Designing a minibinder against a DUF2716 protein

The site on this DUF2716 domain-containing protein from Actinomycetes poses a mixed chemical problem. It is built mostly of loops, in which charged side chains and exposed backbone lie among aromatic rings and prolines. A partner must cover the greasy parts while compensating any polar group it takes away from water. The candidate here is a helical minibinder of 74 residues.

Target sequence: MATRAYQELRGEATRVWDAFYAMFDFRPSMHRFPAIVEPTPSVTWSLTHLDDDPTEAGLDRLTQVVRDGFASLVGEGSLLCLDWQHPCYRVWPSLVGPENLDPPGRPGWPLSPYPDGDYHIYLAEDLRFGCFGHPWESSLCVFGAELLDMVAADLHPVLRHVIRRDGRPVTA

Starting binder: MIDKRREYEKVMRIYLKAIRDAIHAGNNAAARVVLAELKRYVDYVDDNSSDADAREFVDYFDGFEEYVLDYLDQ

Backbone model:
Amino acid sequence: MATRAYQELRGEATRVWDAFYAMFDFRPSMHRFPAIVEPTPSVTWSLTHLDDDPTEAGLDRLTQVVRDGFASLVGEGSLLCLDWQHPCYRVWPSLVGPENLDPPGRPGWPLSPYPDGDYHIYLAEDLRFGCFGHPWESSLCVFGAELLDMVAADLHPVLRHVIRRDGRPVTA
Amino acid sequence: MIDKRREYEKVMRIYLKAIRDAIHAGNNAAARVVLAELKRYVDYVDDNSSDADAREFVDYFDGFEEYVLDYLDQ
Repeated sequence: MATRAYQELRGEATRVWDAFYAMFDFRPSMHRFPAIVEPTPSVTWSLTHLDDDPTEAGLDRLTQVVRDGFASLVGEGSLLCLDWQHPCYRVWPSLVGPENLDPPGRPGWPLSPYPDGDYHIYLAEDLRFGCFGHPWESSLCVFGAELLDMVAADLHPVLRHVIRRDGRPVTA
Repeated sequence: MIDKRREYEKVMRIYLKAIRDAIHAGNNAAARVVLAELKRYVDYVDDNSSDADAREFVDYFDGFEEYVLDYLDQ
């Protein structure tokens, strides 16, 4: 019997997006940032220095750190992986592995935590912690004390450039 | 075998950066040129690949293009 590491939300996605829009006041924009009311606590890093690295080592490292942090917090539970205007997924990190993909050869995770043209969001089932990838700012906001405690120290050497804390710009 | 989805994602990030930089500089004409260049690449993929990764990429681009053009055409 195949065990799936993730499932598409389908009809449930509408309810999840309604909750996300309401709770975070999500307002997509190509020019105005941030696109959400960033919670407290939160840290938003710029991703712009990773844009030109052909090795993608920084993107791979931030992905590993975020995914490992979520896996630790949810255990055998799940998280929501949202891709704005595209299929969204529920993911069980404890099931990610070659034996749990159906069909074989599918990626272990359905989308990255960083943006690639649309907003990418990893979100706790109760919405209390997560990360928000903004494609037009080129930024990653990590929010919620539990997730920040798990990942911030490892993310900072990779990402370096904090642009906001608790939704407030970092001043020089 | 090369991971086709990772290749498509990399192309998207390169073109997204160029389009984003043009828009933020107020150069919507340059943004249109870059978007059209990306569309030619996507059309090539659509014409020459039939696998699931290519189909997903083409569908993804259609949504992206619509969103960008809605902004540029206002």

Every structure and every effect on binding below is computed, not measured. Substitutions are always in the binder, and each variant is compared with the parent sequence, meaning the best design up to that point.

1. Problem: Does A52→E, in helix 3, leave the predicted affinity intact? Solution: Yes, it is about the same. A52 has no lasting contact with the target, whereas the glutamate forms a salt bridge with target R106. The cost of taking both charges partly out of water may cancel the gain. The parent sequence is kept.

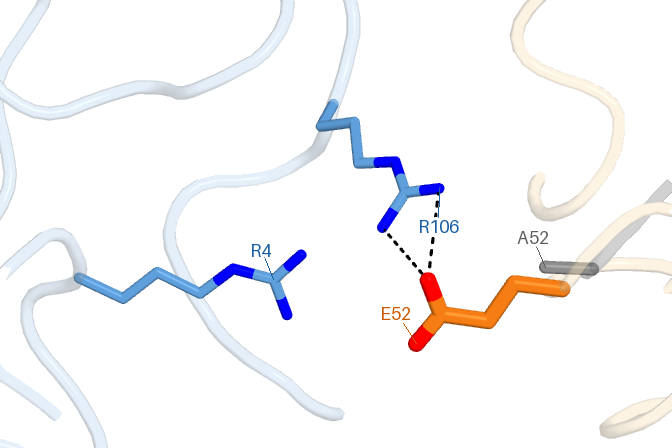
A52→E near target R4 and R106, with the old side chain gray, the new one orange and target residues blue. Only one of the repeated predictions is pictured each time, with dashes for its possible hydrogen bonds; the discussion ignores those that don't recur across predictions.

2. Problem: Does predicted binding survive Y67→D in helix 3? Solution: No, it weakens. The tyrosine rests against target M30, W84 and W136, but aspartate only grazes M30 and Q85. Binder H24 and Y60 also lose hydrogen bonds. A short, charged side chain is probably a poor cover for this hydrophobic patch, and it is dropped.

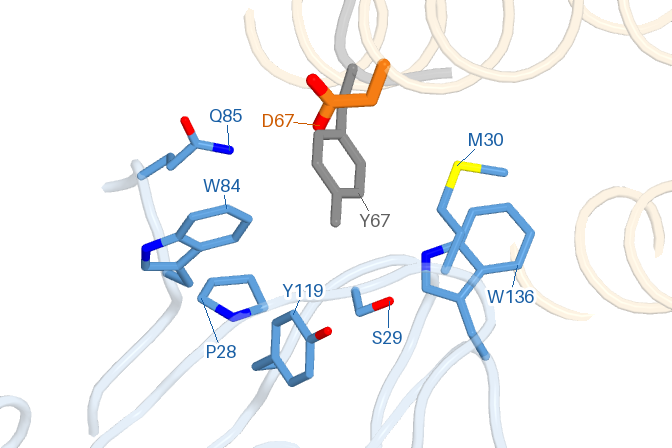
Y67→D with target M30, W84, Q85 and W136.

3. Problem: In the model, do K10→Y and I23→S together tighten or loosen the complex? Solution: They loosen it greatly, and the variant cannot be placed reliably on the target. In the parent sequence, K10 in helix 1 hydrogen-bonds to the backbone of target P54 and lies against target E56, while I23 just brushes M30 and W136. Either substitution could be responsible, and neither is kept.

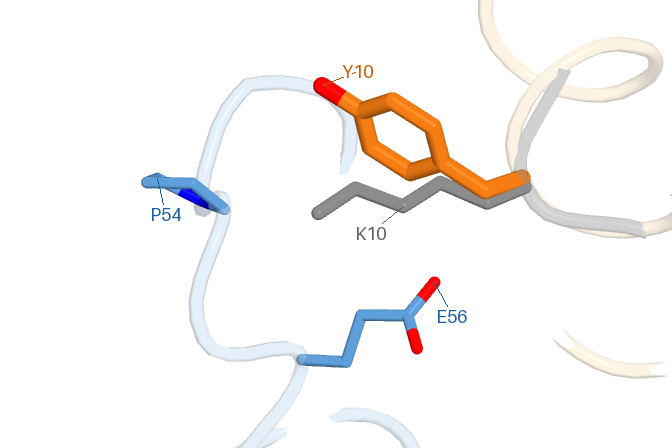
K10→Y beside target P54 and E56, with the variant laid onto the earlier design's pose.

4. Problem: Tell me if R20→M with F64→H compromises predicted binding. Solution: Yes, severely, leaving no trustworthy bound arrangement. R20 in helix 1 normally pairs with target D51, hydrogen-bonds to the P135 backbone and leans on W136. F64 in helix 3 covers target G117 and W136. Methionine lacks arginine's charge and histidine is more polar than phenylalanine, so both plausibly hurt. The pair is discarded.

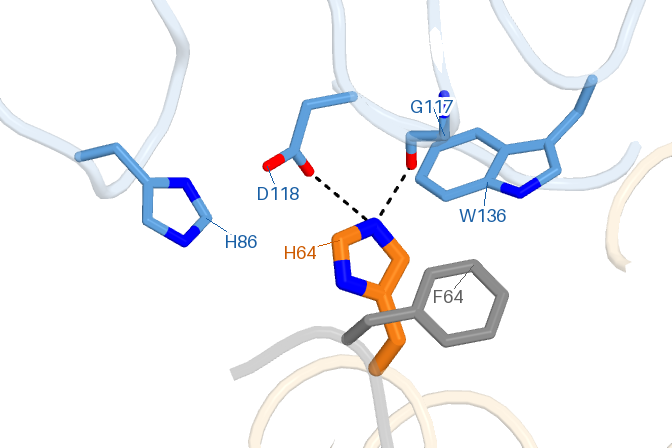
F64→H with target H86, G117, D118 and W136.

5. Problem: Does R6→E, early in helix 1, leave the computed affinity intact? Solution: No, it drops. Arginine forms salt bridges with target E56 and D60, while glutamate finds no stable partner. These acids appear to call for a positive charge, so R6 stays.

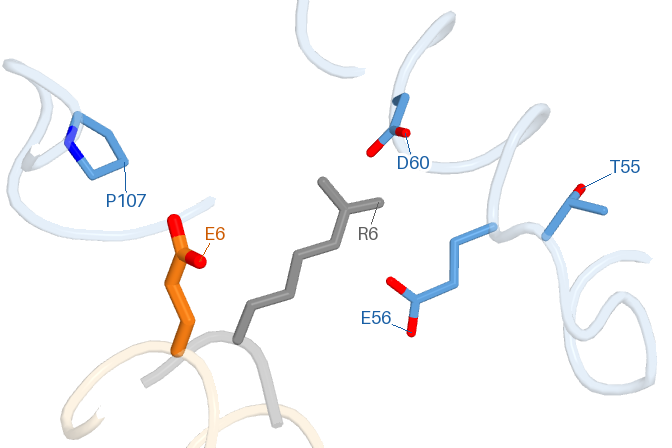
R6→E near target T55, E56, D60 and P107.

6. Problem: Does modelled binding survive H24→R in helix 1? Solution: No, it weakens. Histidine hydrogen-bonds to the backbone of target M30 and W136 and touches F33. Arginine keeps the W136 bond and reaches the E137 backbone, but gives up M30 and F33, and contacts shift at binder R13 and Y60. The compact ring seems the better fit and is retained.

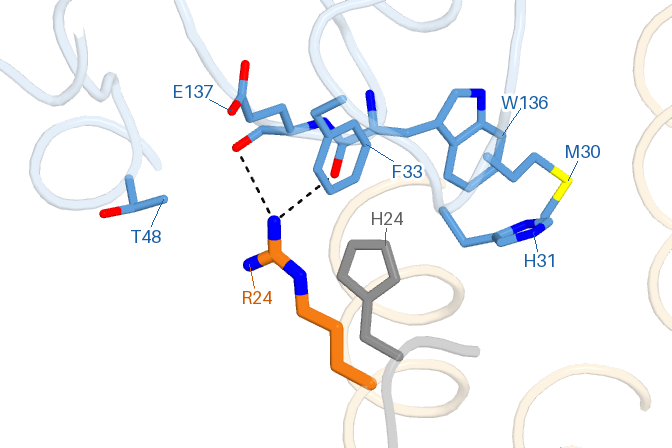
H24→R with target M30, F33, W136 and E137.

7. Problem: In the model, does K17→R in helix 1 tighten or loosen the complex? Solution: It loosens it. Lysine lies along target D51 and D52, whereas arginine makes only glancing contact with D51. Since the charge is unchanged, side-chain shape is the likely cause. K17 remains.

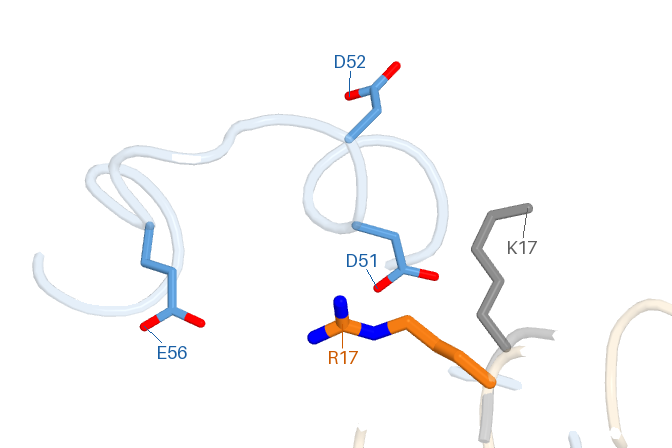
K17→R beside target D51, D52 and E56.

8. Problem: Tell me if D62→N with D73→N, both in helix 3, compromises predicted binding. Solution: It doesn't; it strengthens it. Neither position holds a contact with the target before or after, although binder E56 gains a salt bridge with target R106. Shedding negative charge may ease the approach to an acid-rich site, but the contacts do not settle the cause or say which substitution matters. Both enter the parent sequence.

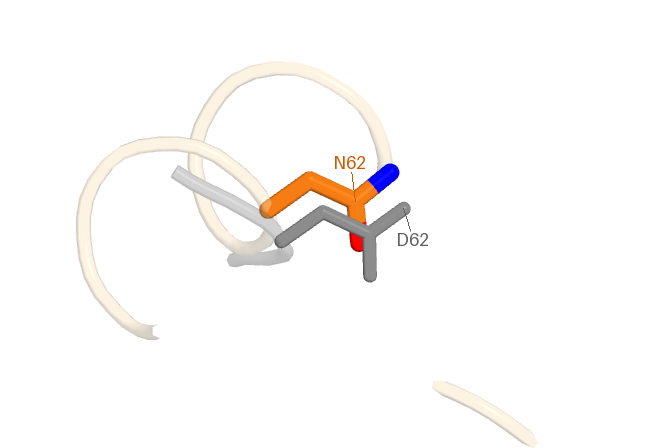
D62→N, with no target residue close enough to be drawn.

9. Problem: Does Y60→K in helix 3 leave the predicted affinity intact? Solution: It does more than that: affinity rises sharply. Tyrosine lies against target H86, G117 and D118, with hydrogen bonds to the loop from D116 to D118. Lysine keeps the H86 contact, forms salt bridges with D83, D116 and D118, and hydrogen-bonds to H120. Binder D59 also gains a hydrogen bond to H86. The clustered carboxylates probably reward a full positive charge far more than a neutral hydroxyl. K60 is carried forward.

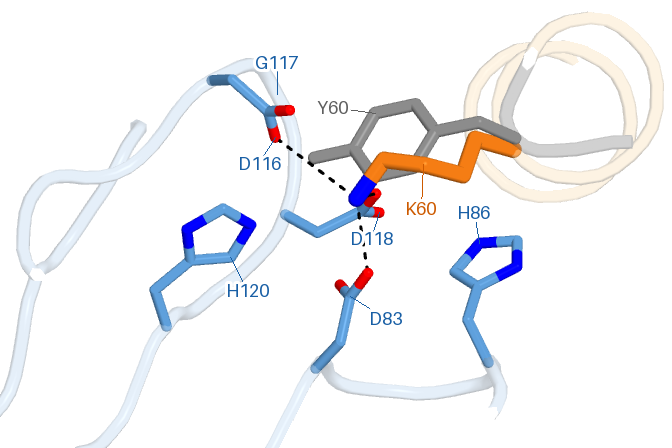
Y60→K among target D83, H86, D116, D118 and H120.

10. Problem: Does computed binding survive K17→L together with Y67→L? Solution: No, it weakens greatly. L17 touches target D51 but no longer D52. L67 keeps M30 but loses W84, W136 and the tyrosine's hydrogen bond to the S29 backbone. Binder R13 also replaces R20 as the salt-bridge partner of target D51. Both positions lose contacts, so the blame cannot be assigned to one, and neither leucine is kept.

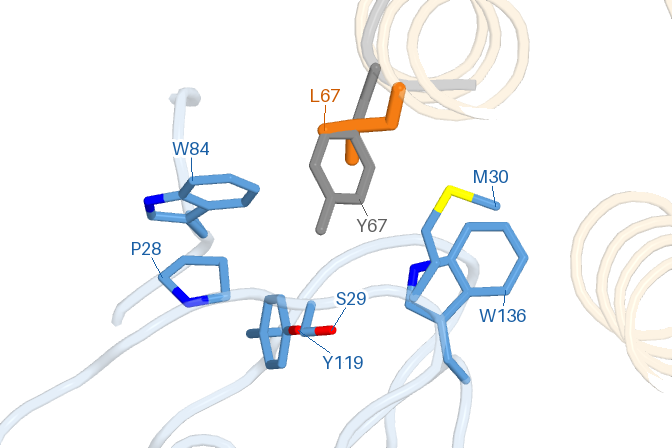
Y67→L with target S29, M30, W84 and W136.

11. Problem: With K60 now present, does Y67→D tighten or loosen the modelled complex? Solution: It loosens it greatly. Aspartate only skims target M30, W84 and Q85, losing the ring's broad contact and the S29 hydrogen bond. Binder H24, F64 and V68 lose contacts too, which suggests that the tyrosine helps seat its neighbors. Y67 stays.

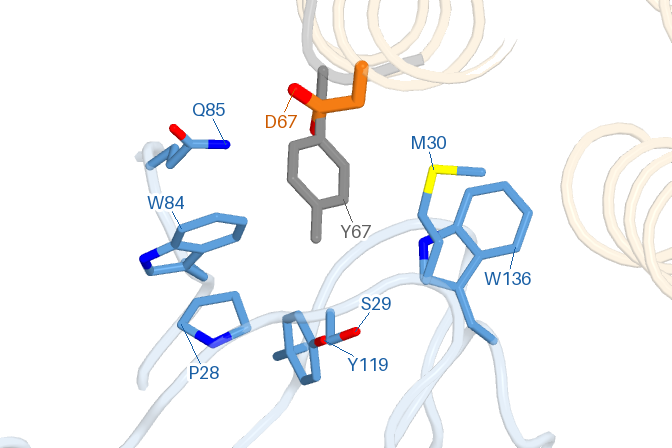
Y67→D with target S29, M30, W84, Q85 and W136.

12. Problem: Tell me if L16→I with D53→I compromises predicted binding. Solution: Yes, severely. L16 in helix 1 spans target G117, P135 and W136, but isoleucine, which branches closer to the backbone, reaches only G117. In helix 3, D53 has a salt bridge with target R106, which gives way to a faint contact with P107. Either loss could matter, and the parent sequence stands.

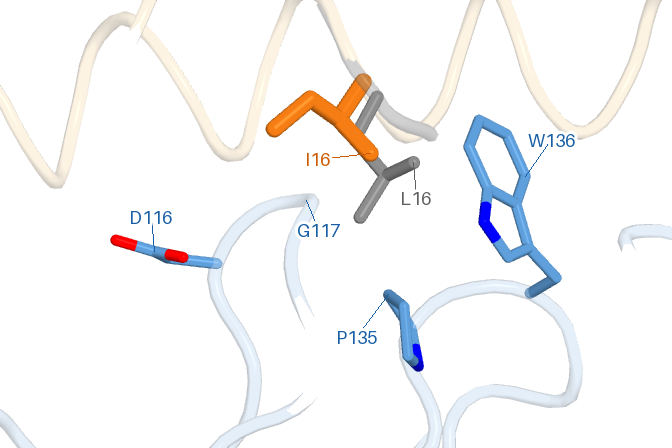
L16→I with target D116, G117, P135 and W136.

13. Problem: Does F64→L in helix 3 leave the modelled affinity intact? Solution: No, it drops. Leucine still meets target W136 but loses G117. Glycine has no side chain, so it leaves a stretch of open backbone that a flat ring probably covers better. F64 is retained.

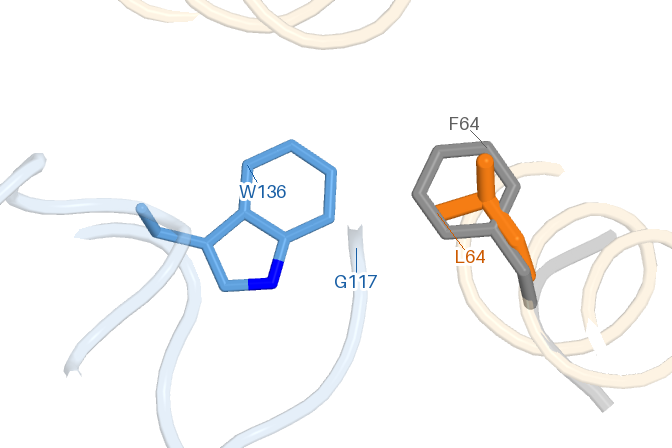
F64→L beside target G117 and W136.

14. Problem: Does predicted binding survive I19→W in helix 1? Solution: No, it weakens greatly. Isoleucine touches target W136, and tryptophan adds M30, but binder H24 loses its hydrogen bond to the M30 backbone. The bulky indole may crowd this region, so that extra contact comes with a poorer overall fit. I19 stays.

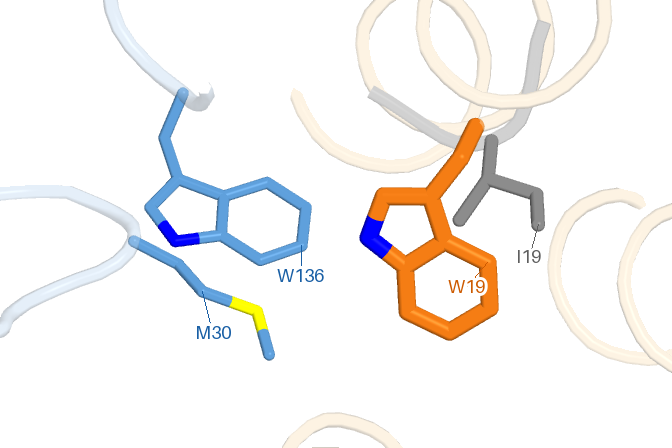
I19→W beside target M30 and W136.

15. Problem: In the model, does Y71→K, late in helix 3, tighten or loosen the complex? Solution: Neither; the outcome is about the same. Tyrosine touches target M30 and H31 and hydrogen-bonds to the latter. Lysine keeps only M30, perhaps through its hydrocarbon stem. Binder I23 gains contact with M30 as V68 loses it. The H31 interaction appears dispensable, but with no gain the parent sequence is unchanged.

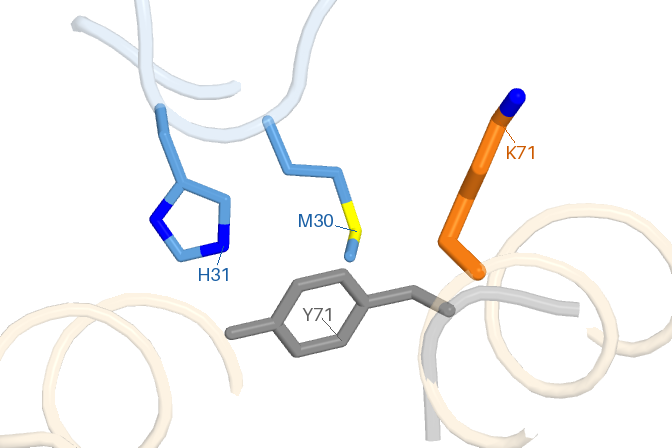
Y71→K beside target M30 and H31.

16. Problem: Tell me if E9→Q in helix 1 compromises predicted binding. Solution: It doesn't; it strengthens it. Glutamate sits close to the like charge of target D116. Glutamine hydrogen-bonds to S112, Y114 and D116 and nestles against the last two. A neutral amide of similar size can donate hydrogen bonds, which likely turns repulsion into attraction and outweighs the loss of binder Y67's bond to target S29. Q9 joins the parent sequence.

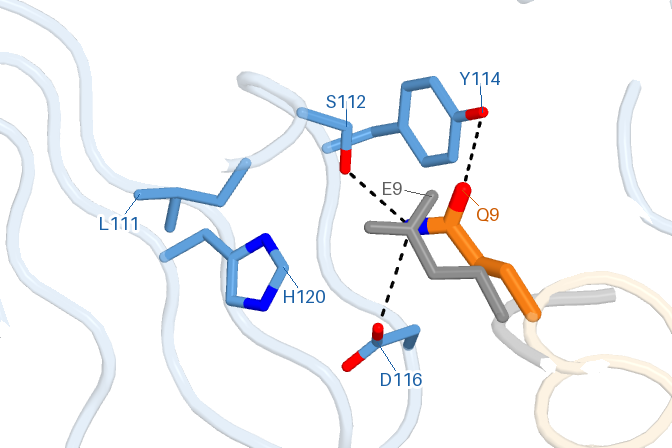
E9→Q with target S112, Y114 and D116.

17. Problem: Does K60→F leave the computed affinity intact? Solution: No, it falls steeply. Phenylalanine lies against target H86, G117 and D118, much as the original tyrosine does, but forfeits lysine's salt bridges and its hydrogen bond to H120. Binder Q9 also lets go of target S112 and Y114. Covering these acids without neutralizing them is probably costly, and K60 stays.

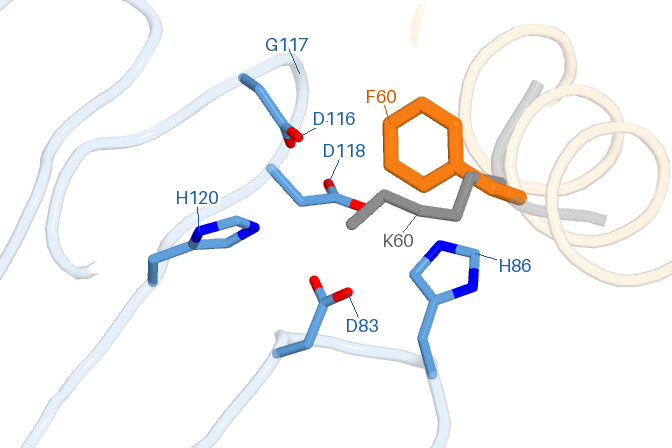
K60→F among target D83, H86, D116, D118 and H120.

18. Problem: Does modelled binding survive L16→Y together with I19→W? Solution: No, it weakens greatly. Y16 keeps target G117 but trades P135 and W136 for D116, while W19 again adds M30 to its W136 contact. Binder Q9 loses its hold on target S112 and Y114. Because I19→W is very damaging alone, the tyrosine's share is uncertain. Neither is kept.

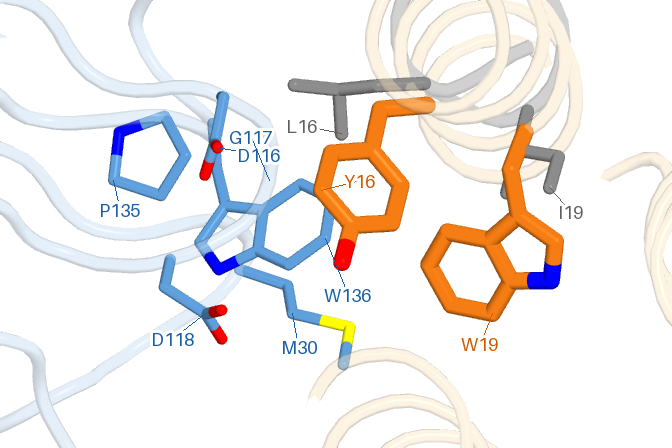
L16→Y and I19→W with target M30, D116, G117, P135 and W136.

The best design overall is variant 16, which carries E9→Q, Y60→K, D62→N and D73→N. It is predicted to bind far better than the starting design, with a confidently modelled interface.

Final binder: MIDKRREYQKVMRIYLKAIRDAIHAGNNAAARVVLAELKRYVDYVDDNSSDADAREFVDKFNGFEEYVLDYLNQ

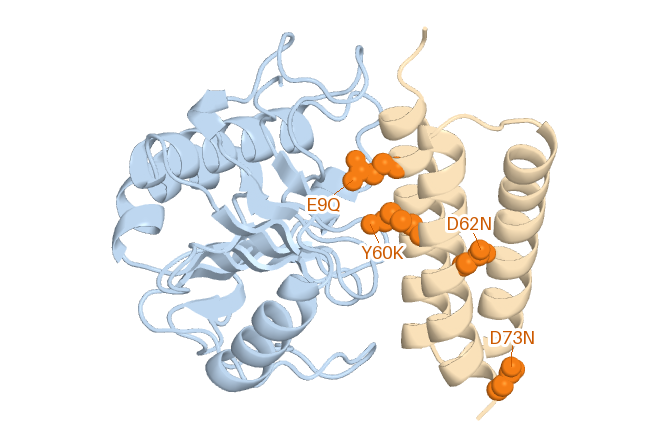
The final complex, with the target pale blue, the binder pale orange and side chains that differ from the start as orange spheres.

The predictions favor a binder that answers this target's acids in helices 1 and 3. That means lysine at position 60 for target D83, D116 and D118, arginine at 6 for target E56 and D60, and a neutral amide at 9 beside target D116. Lysine suits position 17 better than arginine. Binder R13 and R20 supply further salt bridges, though neither is tested alone.

Around target M30, W84, G117 and W136, the predictions favor closely fitted side chains: aromatic rings at binder positions 64 and 67, the modestly sized I19, and H24 for backbone hydrogen bonding. L16 belongs to this patch too, although it is changed only in pairs. Positions 52 and 71 appear more tolerant. The choices to avoid are acids at 6, 9 or 67, an aromatic ring in place of K60, a smaller aliphatic side chain at 64, and extra bulk at 19 or 24.